User: The target is a bacterial VOC family protein.

Target sequence: MSGKIAWTDLTVADAQSIRDFYSNVVGWEPEAVRMGEYDDFNMVAPGSNEPSAGICHARGSNADLPPVWMIYITVDDLQKSLEECQRLGGKVLKPPRENSQYAVIEDPAGAICTLYQQ

Starting minibinder: RRNFESSFGRSEFVELLREFIERLFDKFSGFSPEEKIEKAERRIRRSPIFFAVRFGVTIEELFRAFDKIIAEFEEKLKKQ

This is the structural model for those sequences.
């Protein structure tokens, strides 16, 4: 299914501190995912079996991402979507990498999101 | 070529996923095996993008690893 907002995460310098911020502000419960020397967090709302969002460190391939809530919109053909993005005045901020199925774009109004290949 | 923090070898990614699932099962130790599996399904198969992106794998690779880990868990239950 394409065109859905299928995920949301936040990428920050200190994911543990921001994990705790949202746990206290909205009641999310963190489930840590080890990433070697650090953890990223899958945040689950009380009483839910489905995660609400990720809270992640700005490390590795995500080191240059701004600290904004990122939505992931699914697309059927990522390359075609990126061509249309550029044709219509958008920008590709982070192109797809080897073994990854997503790209980060900026629309002509300056809003940032991720397109994920279905 | 590979970024250690954002890209894992095939066996390393599977072991990190296994660790997450085992922690999840420990968190819900009072639940039946079927309920534990459902909780893992809801976190990973129903929300695969987080894990696929963070582990640097395709959703298909993620699902293959997930299914293998669950099958191993189910096999251990038959030996009890």
């Amino acid at each position: 299914m394409s065109g859905k907002i299928a995920w949301t995460d936040l990428t920050v310098a200190d994911a543990q501190s921001i994990r705790d911020f949202y746990s206290n502000v909205v009641g999310w419960e963190p489930e840590a995912v080890r990433m070697g020397e650090y953890d990223d967090f899958n945040m689950v709302a009380p009483g839910s079996n489905e995660p609400s969002a990720g809270i992640c460190h700005a490390r590795g391939s995500n080191a240059d991402l701004p600290p904004v809530w990122m939505i992931y919109i699914t697309v059927d053909d990522l390359q075609k979507s990126l061509e249309e993005c550029q044709r219509l005045g958008g920008k590709v901020l982070k192109p797809p990498r080897e073994n990854s199925q997503y790209a980060v774009i900026e629309d002509p109004a300056g809003a940032i999101c991720t397109l994920y290949q279905q | 070529r590979r970024n250690f923090e954002s890209s894992f070898g095939r066996s390393e990614f599977v072991e990190l996923l296994r660790e997450f699932i085992e922690r999840l099962f420990d968190k819900f130790s009072g639940f039946s095996p079927e309920e534990k599996i459902e909780k893992a399904e809801r976190r990973i198969r129903r929300s695969p993008i987080f894990f696929a992106v963070r582990f640097g794998v395709t959703i298909e690779e993620l699902f293959r690893a997930f299914d293998k880990i669950i099958a191993e868990f189910e096999e251990k239950l038959k030996k009890q």

All structures and outcomes here are computed predictions, with no binding measurements behind them.

What do S6Y and T58Q do in the first round?

Model: They are predicted to be harmless, with no real gain, so the starting design remains the template. Both sit in binder loops. Tyr6 just grazes the target's Glu98, where Ser6 has no steady partner, and Gln58 rests against the target's Gln101 as Thr58 does.

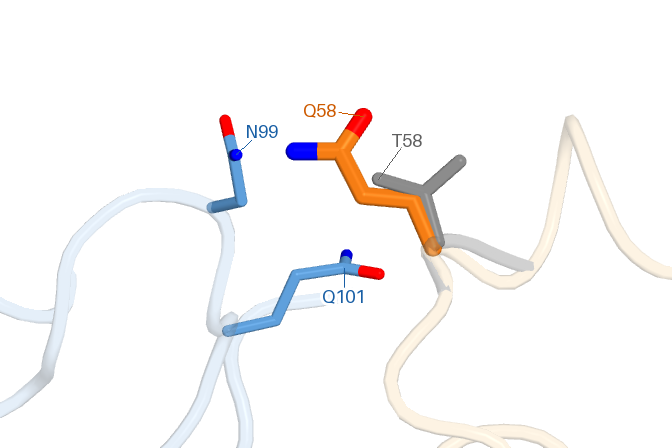
T58Q near the target's Asn99 and Gln101, with the old side chain gray, the new one orange and target residues blue. The close-ups each come from a single predicted structure, whose polar contacts are dashed; the text counts only contacts that most of the models share.

User: What about F8E with K27Y?

Model: The expected binding is about the same, and the template stays. The binder's loop residue 8 loses its contact with the target's Met35, and residue 27 in helix 1 loses its salt bridges to the target's Glu29 and Glu31. These contacts seem dispensable, though new ones elsewhere may compensate.

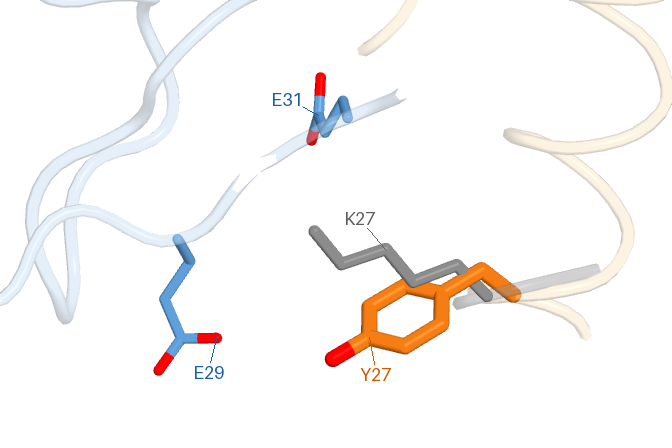
K27Y with the target's Glu29 and Glu31.

User: How do L16V and L24K fare?

Model: This design is expected to be a much weaker binder and is dropped. In helix 1, the shorter Val16 hardly reaches the target's Arg34, which Leu16 lies against. Lys24 gains a salt bridge to the target's Glu31, but helix 2 loses contacts with the target's Asn49 and Glu50. A charge replacing leucine might disturb the binder's own packing, though either substitution could be responsible.

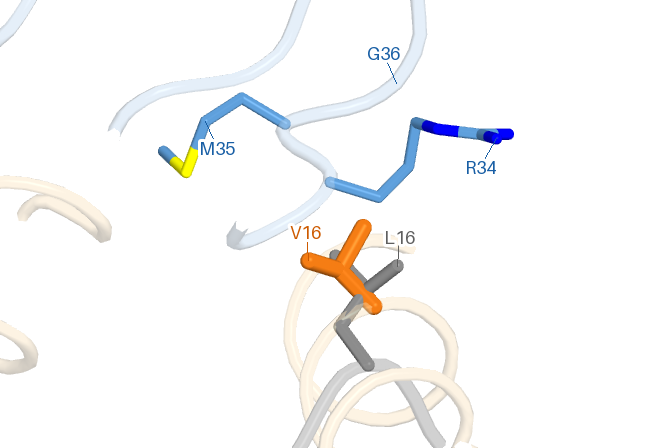
L16V beside the target's Arg34, Met35 and Gly36.

User: And K39I with R46K?

Model: The pair is predicted to be harmless but no improvement, leaving the template unchanged. In helix 2, Ile39 cannot make Lys39's hydrogen bond to the target's Asn49, while Lys46 sits more closely against the target's Glu50 than Arg46 does. That hydrogen bond appears optional.

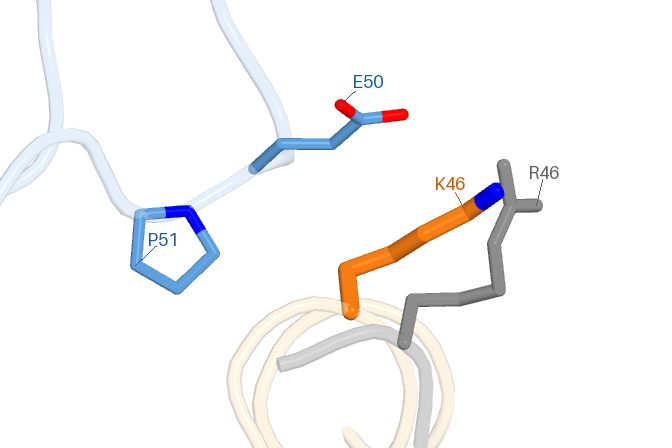
R46K near the target's Glu50 and Pro51.

User: What happens with K39R and F50Y?

Model: They are predicted to be very harmful and are not kept. Arg39 preserves the hydrogen bond to the target's Asn49. Phe50, in helix 2, nestles among the target's Trp7, Val33, Phe41, Asn42, Gly54 and Cys56; Tyr50 retains most of this and hydrogen-bonds to the Phe41 backbone. The binder's Arg42 stops packing against the target's Glu50, but such modest changes do not explain so large a drop.

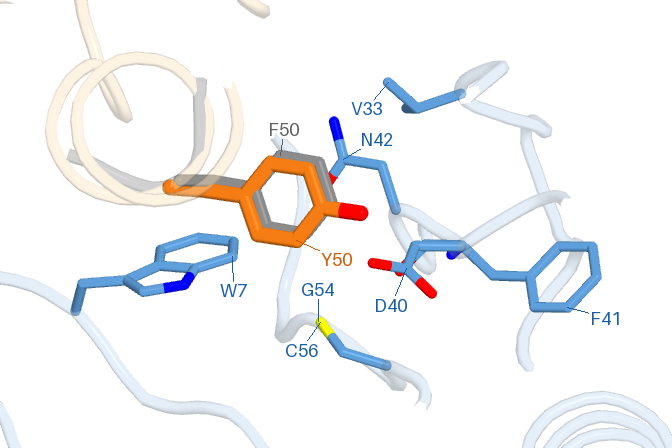
F50Y among the target's Trp7, Val33, Phe41, Asn42 and Cys56.

User: What does L16W with L24V give?

Model: A far weaker binder is expected, so the template stands. Trp16 hydrogen-bonds to the backbone of the target's Arg34, and Val24 loses Leu24's faint contact with the target's Glu31. The binder shifts, breaking the salt bridge from its Glu19 to Arg34. Tryptophan's bulk could be the cause, as could valine's poorer fit in a helix.

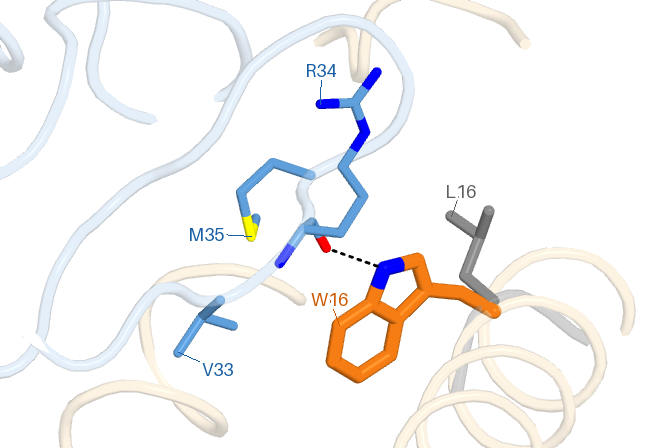
L16W near the target's Val33, Arg34 and Met35, with the old binder laid onto the new pose.

User: What about S6H and F55I?

Model: The prediction is that they are strongly harmful, and both are discarded. His6, like Ser6, has no stable target partner. In helix 2, Ile55 touches the target's Met35 in place of Phe55's partner Val33, and the binder's Phe50 loses the target's Asn42. This hints at disrupted hydrophobic packing, without isolating either substitution.

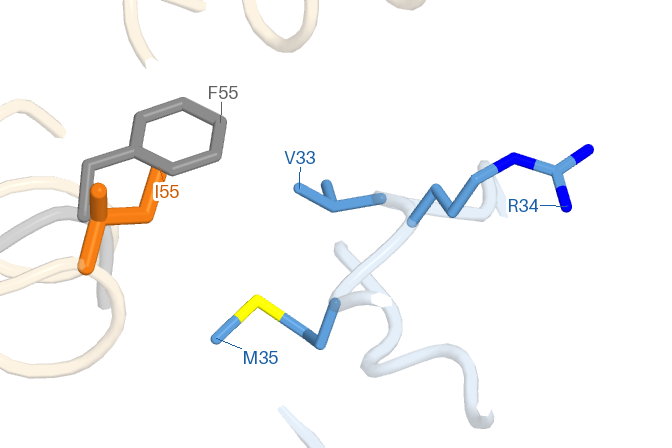
F55I with the target's Val33, Arg34 and Met35.

User: How do I49W and F50S turn out?

Model: This variant is expected to be a weaker binder and is set aside. Ile49, in helix 2, fits against the target's Ala6, Trp7, Tyr72 and Tyr116; the larger Trp49 gives up Trp7 and Tyr72 and reaches Thr74. Little Ser50 retains only Trp7 from Phe50's surroundings. The binder moves, plausibly because these neighboring side chains no longer match the surface.

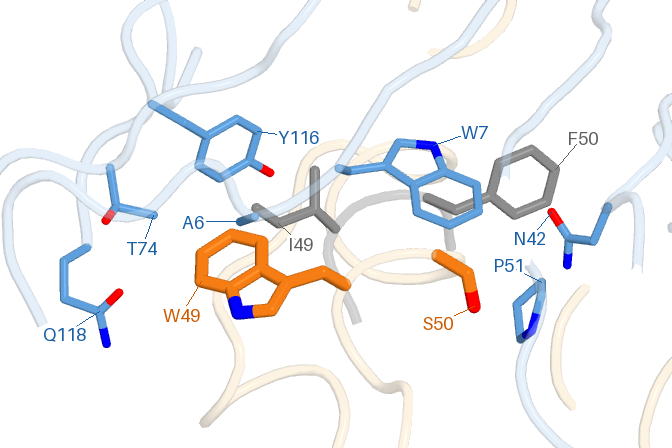
I49W and F50S near the target's Ala6, Trp7, Asn42, Thr74 and Tyr116.

User: And E19D with F50E?

Model: Together they are predicted to be harmless, with no advantage over the template, which stays. Asp19 in helix 1 maintains the salt bridge to the target's Arg34. Glu50 on the binder loses most of the ring's packing but touches the target's Trp7 and hydrogen-bonds to its Asn42. The pose shifts, and new contacts may offset the loss, so an aromatic residue here is apparently not essential.

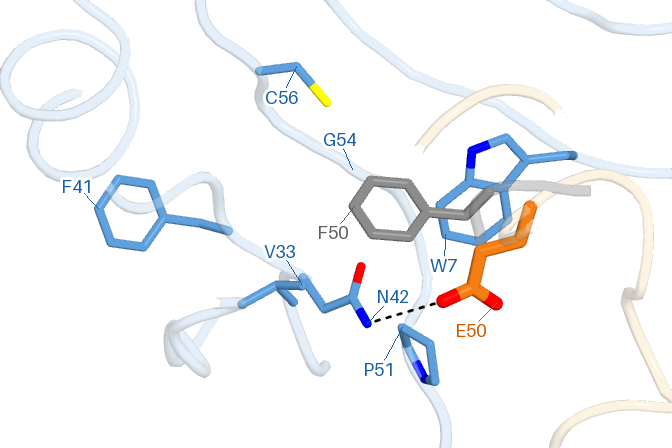
F50E with the target's Trp7, Val33, Asn42 and Cys56.

User: What do R43F and I59F do?

Model: They yield what is expected to be a stronger binder, which becomes the template. Arg43 in helix 2 makes a salt bridge to the target's Glu31 and a hydrogen bond to its Asn49 backbone. Phe43 trades these for broad packing across the target's Glu31, Asn42, Val44, Asn49, Glu50 and Pro51. Even polar residues have carbon-rich parts that a flat ring can cover. Phe59 in helix 3 keeps Ile59's contact with the target's Tyr116. Position 43 is the likelier contributor, though the two change together.

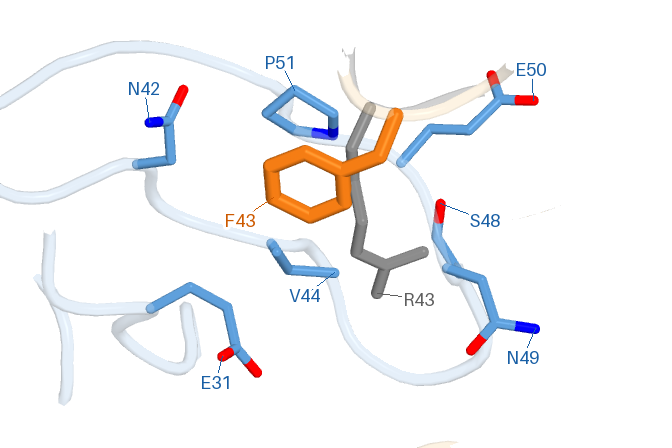
R43F against the target's Glu31, Asn42, Val44, Asn49, Glu50 and Pro51.

User: On that template, what about L16N and F28L?

Model: These substitutions are predicted to be harmful and are not carried forward. Asn16 still lies against the target's Arg34 and adds a hydrogen bond to its backbone. In helix 1, however, Leu28 loses Phe28's contact with the target's Asn49. Losing that ring may outweigh the new bond.

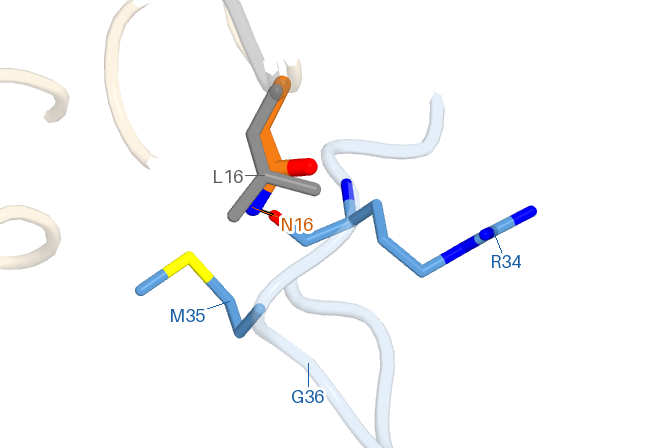
L16N beside the target's Arg34, Met35 and Gly36.

User: What comes of N3Y with R54P?

Model: The result is expected to be a much weaker binder, so the template holds. Loop position 3 makes no lasting target contact either way. Arg54 in helix 2 forms a salt bridge with the target's Asp9, hydrogen-bonds to Thr11 and lies against Cys56 and Asn62. Pro54 loses all this and merely brushes the target's Met35. Proline also tends to break helices, making it the probable cause.

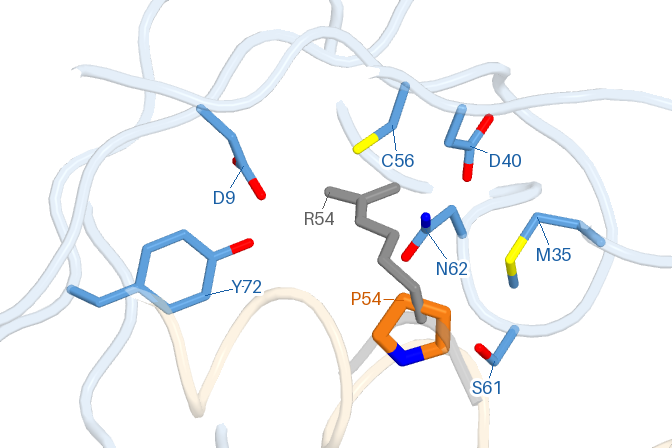
R54P near the target's Asp9, Met35, Cys56 and Asn62.

User: How about L16S and P48R?

Model: This pair is predicted to be helpful and forms the new template. Ser16 exchanges Leu16's packing on the target's Arg34 for a hydrogen bond to its backbone. Arg48 in helix 2 only skims the target's Ala6, where Pro48 has no steady contact, and the binder's Arg46 gains a salt bridge to the target's Glu50. Removing proline may let the helix settle better. Trp16 and Asn16 also bond to the Arg34 backbone in poorer designs, so that bond is no guarantee.

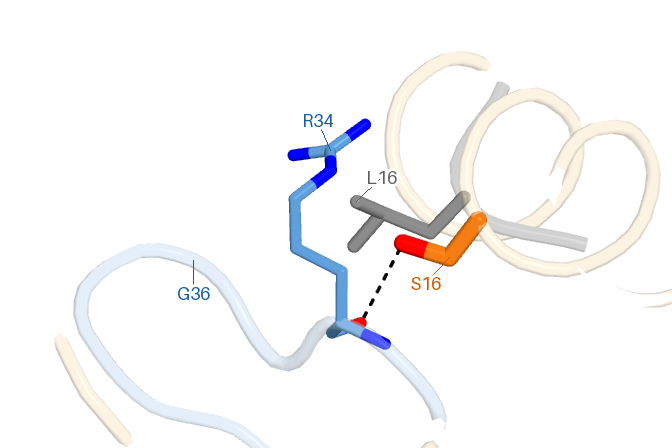
L16S with the target's Arg34 and Gly36.

User: What do F43T and I49L do?

Model: They are expected to make a weaker binder, and neither is adopted. Thr43 touches only the target's Pro51 from the patch that Phe43 covers. Leu49 keeps the target's Ala6, Trp7 and Tyr116 but loses Tyr72, which the binder's Val53 picks up. The shrunken coverage at position 43 seems the larger cost.

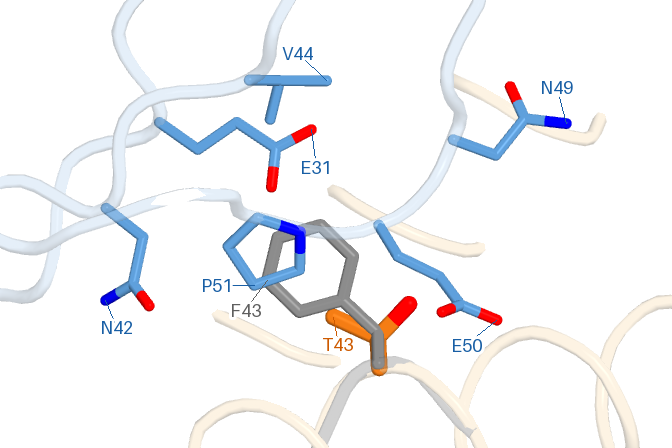
F43T near the target's Glu31, Asn42, Val44 and Pro51.

User: And F50Y with F55V?

Model: This round is predicted to be harmless, with no clear benefit, so the template is retained. Tyr50 keeps Phe50's current contacts with the target's Trp7, Val33, Asp40 and Cys56, and hydrogen-bonds to Asp40. Val55 keeps the target's Met35 but loses Val33. A gain and a loss may cancel. Either way, tyrosine at 50 and a smaller residue at 55 can be tolerated together here.

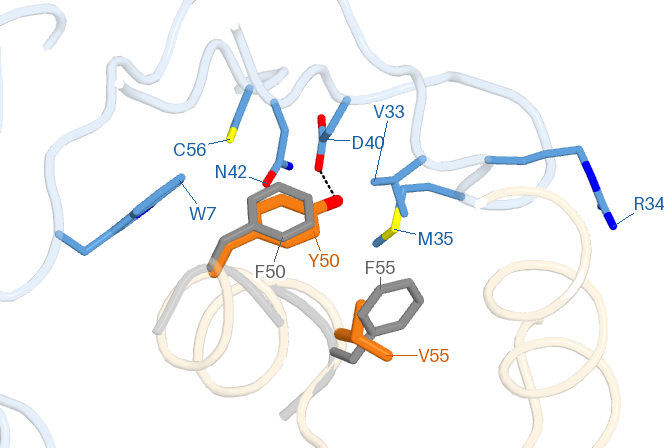
F50Y and F55V among the target's Trp7, Val33, Met35, Asp40 and Cys56.

User: What about F43M with F50Y?

Model: The combination is predicted to be harmful and is dropped. Tyr50 again hydrogen-bonds to the target's Asp40. Met43 covers most of Phe43's patch but misses the target's Asn42, which the binder's Phe20 also loses. Since Tyr50 is tolerated alongside Val55, suspicion falls on the flexible methionine, although the comparison does not isolate it.

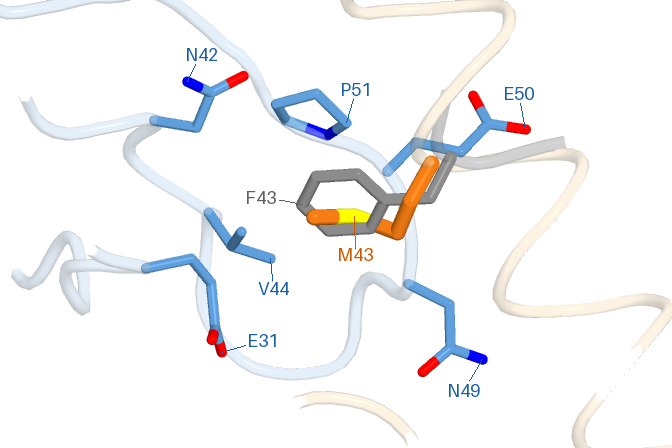
F43M with the target's Glu31, Asn42, Val44, Asn49, Glu50 and Pro51.

User: Which design is best overall?

Model: The one carrying L16S, R43F, P48R and I59F. It is expected to be a far stronger binder than the starting design, and its interface is modelled with confidence.

Final sequence: RRNFESSFGRSEFVESLREFIERLFDKFSGFSPEEKIEKAERFIRRSRIFFAVRFGVTFEELFRAFDKIIAEFEEKLKKQ

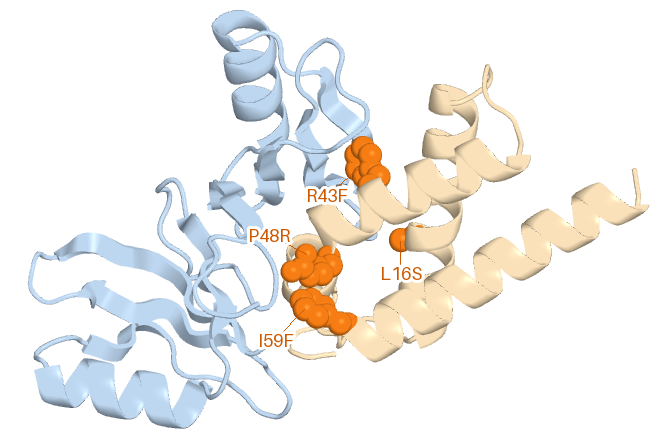
The final complex, with the target pale blue, the binder pale orange and side chains that differ from the start as orange spheres.

User: What does this target want from a binder?

Model: The predictions favor a largely hydrophobic helix 2 laid across the target's strands, though every inference rests on paired substitutions. The best-supported choices are phenylalanine at binder position 43, covering the target's Asn42, Val44 and Pro51, and arginine at 54, pairing with its Asp9. Isoleucine at 49 suits the target's Trp7 and Tyr72, while Val53 and Phe59 meet its Tyr116. Phenylalanines at 50 and 55 cover the target's Val33, although some replacements are tolerated.

Along helix 1, the favored design has a small polar residue at 16 and an acid at 19 facing the target's Arg34, with Phe20 on its Val33 and Phe28 on its Asn49. The binder's Arg42 and Arg46 complement the target's Glu50.

The predictions argue against proline at 54, and perhaps 48, against trading away the ring at 43, and against tryptophan at 49 combined with serine at 50. Leu24 is safest left alone, although both its replacements come with changes at 16. An added hydrogen bond or salt bridge is not enough to signal stronger predicted binding, especially when packing is lost elsewhere.